The starting design is a nanobody (VHH) of 114 residues, modelled against a DUF5348 domain-containing protein from Alicyclobacillus. It sits on a patch of target strands and loops, held mainly by CDR2 and CDR3.

Target sequence: MRVRKAPMAYDQDLWRWVVEGRDAWYSMRAGEDIEIHLGTTSIRGTIHRDEFWSWYIVVNGVPLGLISGKRYTVTITI

Starting design: QVQLQESGGGLVQAGGSLRLSCAASGSDLSNNAMGWYRQAPGKQREFVAISLTSRTRYAGSVKGRFTISRDNAKNTVYLQMNSLEPEDTAVYYCNVVTPEDDYWGQGTQVTVSA

Co-folded model of the target and the binder:
Amino acid sequence: MRVRKAPMAYDQDLWRWVVEGRDAWYSMRAGEDIEIHLGTTSIRGTIHRDEFWSWYIVVNGVPLGLISGKRYTVTITI
Amino acid sequence: QVQLQESGGGLVQAGGSLRLSCAASGSDLSNNAMGWYRQAPGKQREFVAISLTSRTRYAGSVKGRFTISRDNAKNTVYLQMNSLEPEDTAVYYCNVVTPEDDYWGQGTQVTVSA
Repeated sequence: MRVRKAPMAYDQDLWRWVVEGRDAWYSMRAGEDIEIHLGTTSIRGTIHRDEFWSWYIVVNGVPLGLISGKRYTVTITI
Repeated sequence: QVQLQESGGGLVQAGGSLRLSCAASGSDLSNNAMGWYRQAPGKQREFVAISLTSRTRYAGSVKGRFTISRDNAKNTVYLQMNSLEPEDTAVYYCNVVTPEDDYWGQGTQVTVSA
């Protein structure tokens, strides 16, 4: 199932990023594919968690941190 | 170390009901999210329901039919499944979320016949 342009936010009860679409609720796991929408463009990569439980994405081999208080618009396949 | 044991699965006709139980041992989990996932043959494991500390969430396909509840004194989470459909046929897994990792049970088979 593909969840398109859905909000993703960090959930303190789960220590994980959660994508919540209209009829979908999904807690992301490390290693999963993610597309992050940035206005008219998007970036595609994989989501990860380091040994200190900080979450980041990897885009073309480059790690980019996720800001814990920020809401992202994402597309995922579950 | 957390151990999870599911029970309550079985064979039921469409329109029927089942109640799944998941007993946790090895740690006090009253402040941890506990939930249910399922996996049908040839499909990936999918979210069903989760009991967070103060709220619950359901997959859209089960809203209004399934109810998650928990008994923290027994370290147990329940899934009441009503109005079962053949599409609900799957192995149902209990899950506990901790900061470090997830813990999973071995699963219980639910089969819904037409």

All structures here are computed, and every effect on binding is a judgment drawn from a predicted interface, not a measurement. Residues are numbered sequentially along each chain, without an antibody numbering scheme.

In CDR2, R55 forms salt bridges with target D11 and D13, and R57 pairs with target E20. Binder F47 and I50 rest against target W25. CDR3 runs past target L14, W15 and W53, and its D102 pairs with target R16 and R29. Each mutant is made from, and compared with, the best design so far, called the incumbent.

## Mutant 1

Q: What do V97L and E100V, both in CDR3, do together?

A: The modelled interface deteriorates sharply. V97 lies against target L14 and R16, and E100 against target W53, whereas the mutant cannot be placed reliably. Leucine may crowd its site, but either mutation could be responsible.

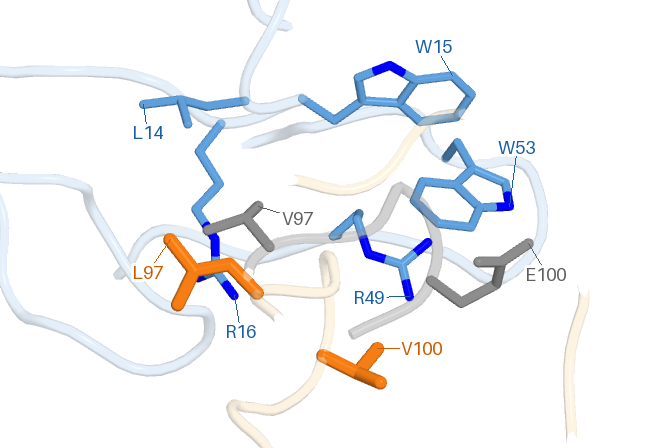
V97L and E100V, with old side chains in gray, new ones in orange, and target L14, W15, R16, R49 and W53 in blue. These views use one predicted model apiece and draw its polar contacts as dashes; the text follows the consensus of the predictions, so the two can differ.

## Mutant 2

Q: How does T98I in CDR3 fare?

A: It is disfavored by the calculation. T98 hydrogen-bonds to target R16 through its backbone, which isoleucine could also do, yet the mutant's pose is uncertain. That contact does not explain the loss.

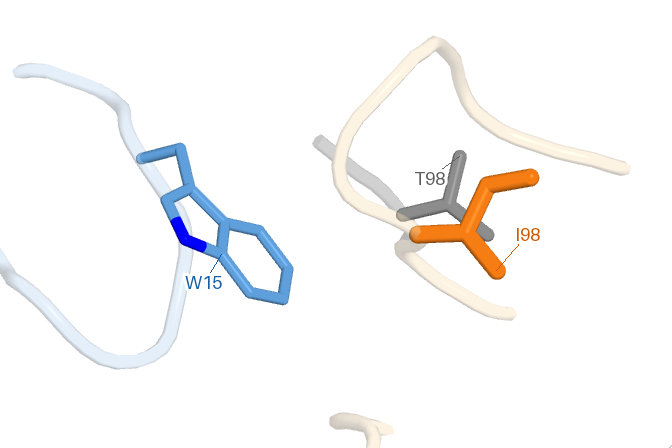
T98I laid onto the incumbent's pose, beside target W15.

## Mutant 3

Q: What follows from P99S, one step along the loop?

A: The mutant is a far poorer predicted binder. P99 sits against target W15 while its backbone hydrogen-bonds to target R49. With serine no dependable pose emerges, perhaps because a small polar side chain offers the tryptophan little surface.

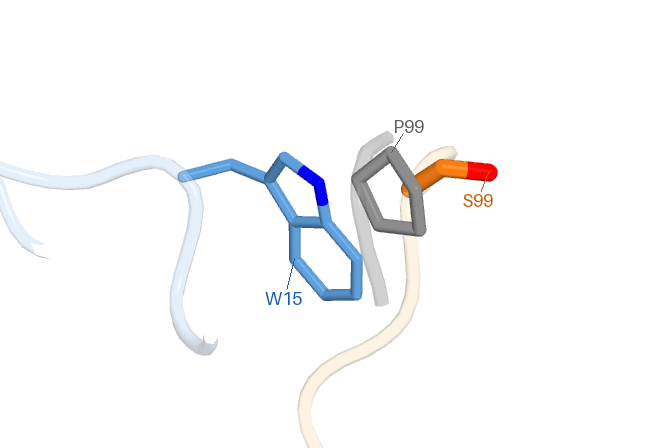
P99S superimposed on the incumbent's pose, near target W15.

## Mutant 4

Q: Does reversing a CDR3 charge with E100R matter?

A: The calculation rates it about level, so the incumbent stays. Arginine keeps both the backbone hydrogen bond to target R49 and the packing against target W53. Neither appears to need a negative charge.

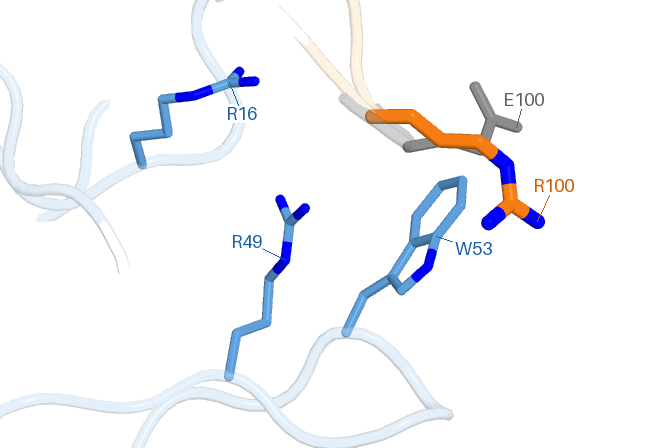
E100R with target R16, R49 and W53.

## Mutant 5

Q: What happens with A59N in CDR2 and D102Y in CDR3?

A: The modelled interface deteriorates, and the placement becomes unreliable. A59 has no consistent target contact, while D102 pairs with target R16 and R29. Losing that carboxylate is a plausible cause, though A59N may contribute.

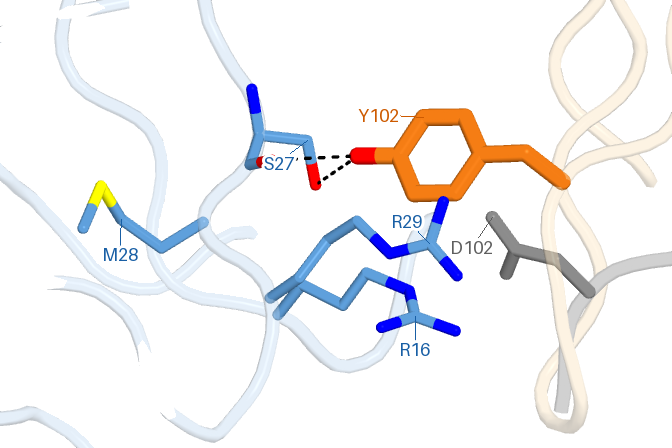
D102Y with target R16, S27, M28 and R29.

## Mutant 6

Q: How does T98I do alongside P99D?

A: The pair is strongly disfavored and has no trustworthy pose. T98I is already unfavorable alone, and aspartate probably adds to the cost by putting a short, charged group where proline meets target W15.

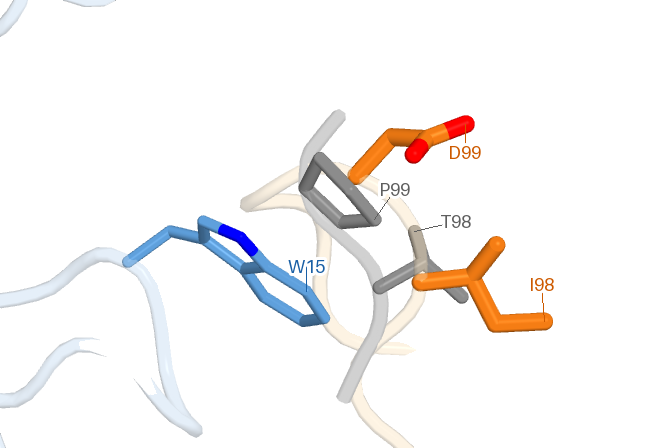
T98I and P99D laid onto the incumbent's pose, beside target W15.

## Mutant 7

Q: What is the effect of A33D in CDR1 with A59S in CDR2?

A: This is a much poorer predicted binder, with no clear docking position. A33 only grazes target L14, and A59 has no steady partner, so the contacts explain little. A charge near that hydrophobic leucine may be costly.

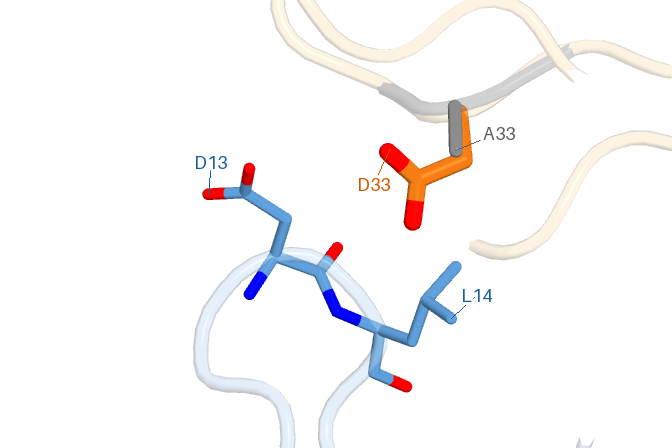
A33D overlaid on the incumbent's pose, near target D13 and L14.

## Mutant 8

Q: How does the design respond to L52P and R55F in CDR2?

A: The modelled interface deteriorates greatly, leaving the pose unresolved. L52 leans on target D13 and L14, and R55 pairs with target D11 and D13. Phenylalanine cannot form those salt bridges, and proline may distort the loop, but their effects cannot be separated.

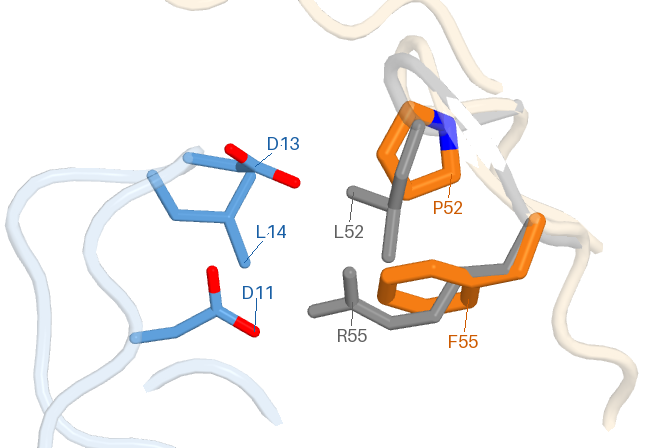
L52P and R55F laid onto the incumbent's pose, with target D11, D13 and L14.

## Mutant 9

Q: What about R57L in CDR2 with D101G in CDR3?

A: The calculation disfavors them heavily and cannot place the mutant with confidence. R57 pairs with target E20 and lies against target W25, while D101 just brushes target R16. Leucine may cover the tryptophan poorly, or glycine may loosen CDR3.

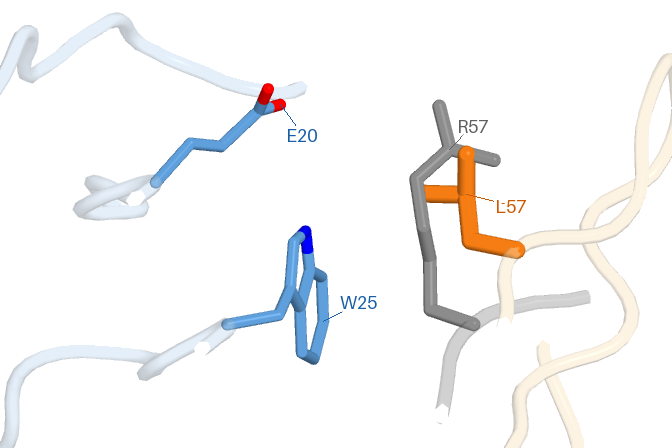
R57L with target E20 and W25.

## Mutant 10

Q: How do the hydrophobic mutations A33M and P99L fare?

A: They give a far poorer predicted binder that lacks a reliable pose. Methionine may be too bulky near target L14, or branched leucine may fit target W15 less well than proline does.

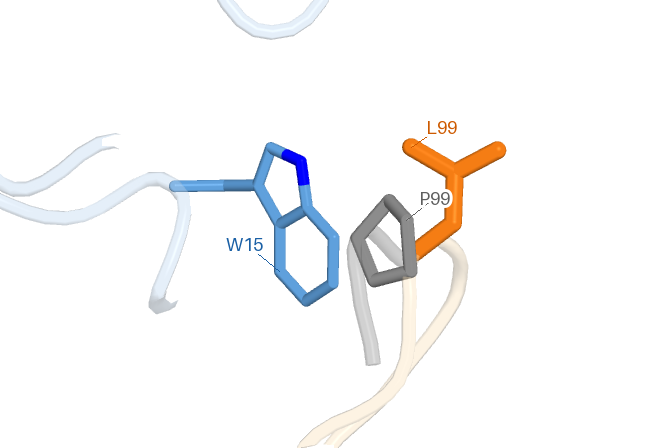
P99L superimposed on the incumbent's pose, beside target W15.

## Mutant 11

Q: What do A33G and P99R do at the same positions?

A: The modelled interface improves, and this mutant becomes the incumbent. G33, like alanine, only skims target L14. R99 keeps proline's contacts with target W15 and R49, adds packing against target L14 and W53, and hydrogen-bonds to the backbone of target D13. Arginine's long stem and polar tip seem suited to this site, although glycine may share the credit.

The pose also shifts. Binder Y37 gains a hydrogen bond to the backbone of target W25, while binder Q44 and F47 reach target M1 and D23, respectively. In CDR2, L52 leaves target L14, R55 loses its salt bridge to target D13, and R57 comes off target W25.

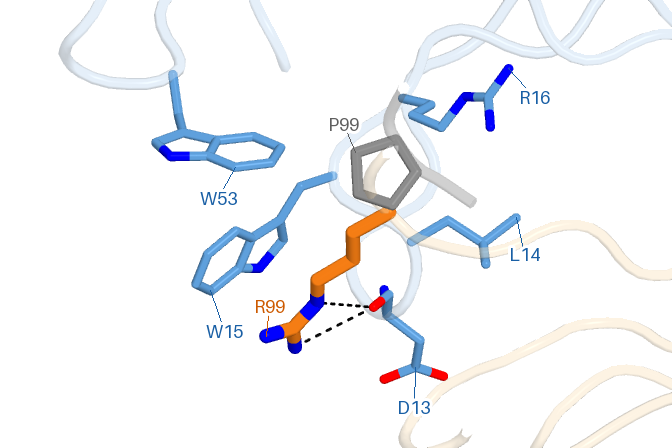
P99R with the old binder laid onto the new pose, among target D13, L14, W15, R16 and W53.

## Mutant 12

Q: What happens when those positions change again, through G33D and R99Y?

A: The mutant is strongly disfavored, and its placement is uncertain. Tyrosine's rigid ring may not reproduce arginine's reach to the backbone of target D13. Aspartate at binder position 33 is also suspect, as in mutant 7, but is not tested alone.

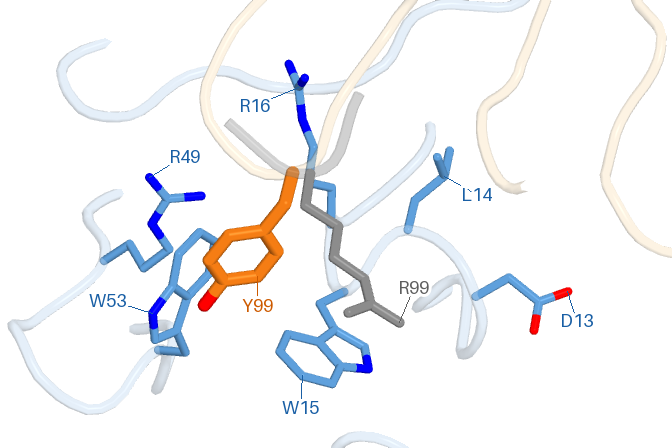
R99Y laid onto the incumbent's pose, with target D13, L14, W15, R16, R49 and W53.

## Mutant 13

Q: How do N32S in CDR1 and E100Q in CDR3 fare?

A: They are favored by the calculation, and both are carried forward. S32 still only grazes target L14, and Q100 rests on target W53 as glutamate does. These unchanged contacts leave the gain unexplained.

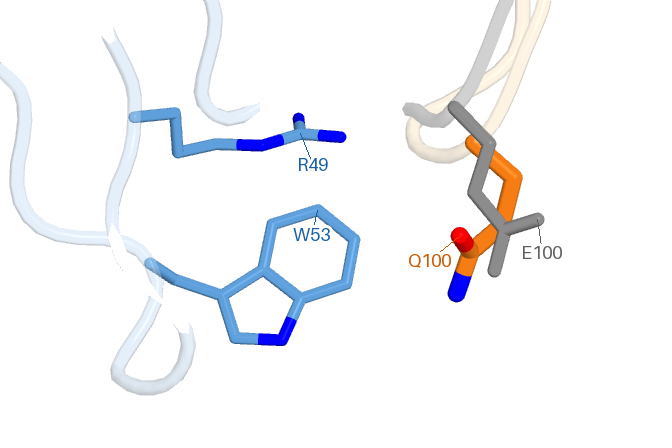
E100Q with target R49 and W53.

## Mutant 14

Q: What is the result of R99L with D102S in CDR3?

A: The modelled interface deteriorates severely, with no convincing pose. Leucine's side chain cannot hydrogen-bond to target D13, and serine cannot form salt bridges with target R16 and R29. Either loss could matter.

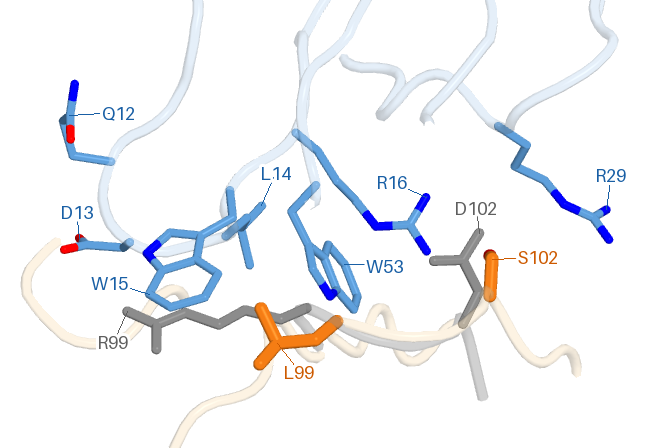
R99L and D102S among target residues including D13, W15, R16, R29 and W53.

## Mutant 15

Q: What do S32A in CDR1 and A59L in CDR2 do?

A: The mutant is a much poorer predicted binder and cannot be positioned reliably. In the incumbent, S32 lies just within reach of target L14, and A59 of target R22 and D23. Leucine might crowd that target loop, or serine's hydroxyl might help shape CDR1.

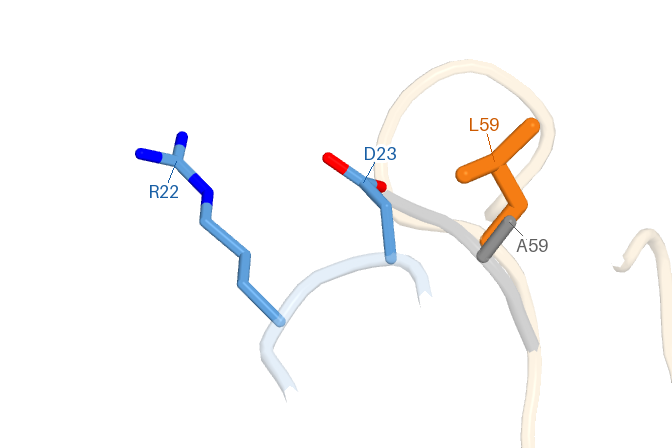
A59L overlaid on the incumbent's pose, near target R22 and D23.

## Mutant 16

Q: How does R57F in CDR2 fare?

A: It gives a better predicted binder and becomes the incumbent. The salt bridge to target E20 is replaced by a ring lying against target E20 and W25. Binder V97 gains contact with target R16, while R99 loses its backbone hydrogen bond to target R49. This lone mutation suggests that aromatic packing is worth more here than the charge pair.

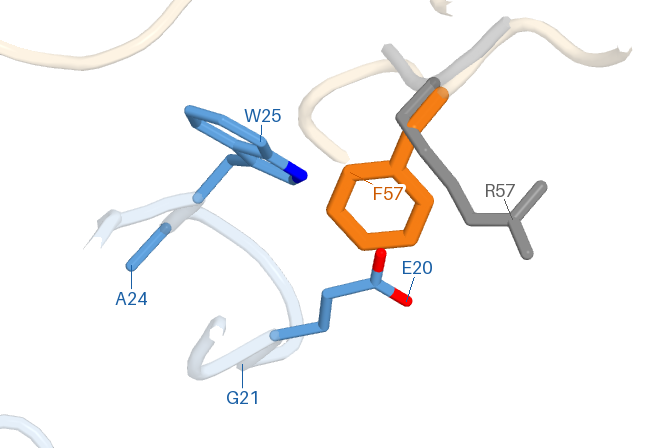
R57F with target E20, G21, A24 and W25.

## The final design

Mutant 16 is the best overall and a far better predicted binder than the start, although its modelled interface is only moderately confident. It carries N32S, A33G, R57F, P99R and E100Q.

Final sequence: QVQLQESGGGLVQAGGSLRLSCAASGSDLSNSGMGWYRQAPGKQREFVAISLTSRTFYAGSVKGRFTISRDNAKNTVYLQMNSLEPEDTAVYYCNVVTRQDDYWGQGTQVTVSA

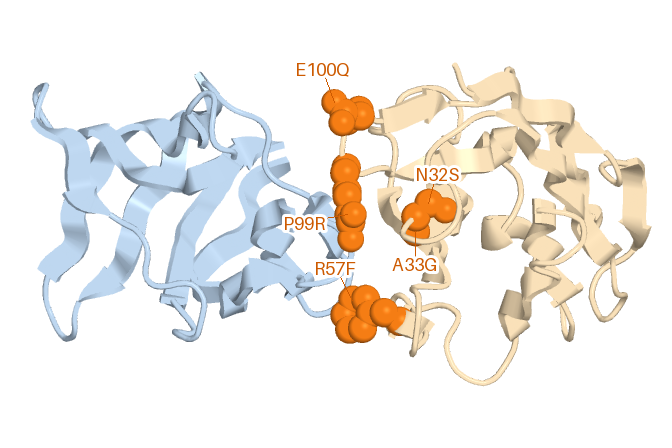
The whole final complex, with the target in pale blue, the binder in pale orange, and side chains that differ from the start as orange spheres.

## What this target wants

The predictions favor a CDR3 that covers target L14, W15 and W53 while meeting nearby polar groups. Binder V97 supplies compact packing, T98 a backbone hydrogen bond, and R99 a long side chain with a hydrogen-bonding tip. Position 100 accepts glutamate, arginine or glutamine against target W53. The binder's acidic D101 and D102 face target R29, with D102 also pairing with target R16.

Around target W25, the predictions favor hydrophobic cover from binder F47, I50, L52 and an aromatic residue at 57, with Y37 hydrogen-bonding to the target backbone. Binder R55 supplies the positive partner for target E20 in the final model.

The clearest mutations to avoid are T98I and P99S, each disfavored alone. Evidence from paired mutations also cautions against bulk or negative charge at binder position 33, replacing A59, removing the charge of R55 or D102, proline at 52, and aspartate, leucine or tyrosine at 99.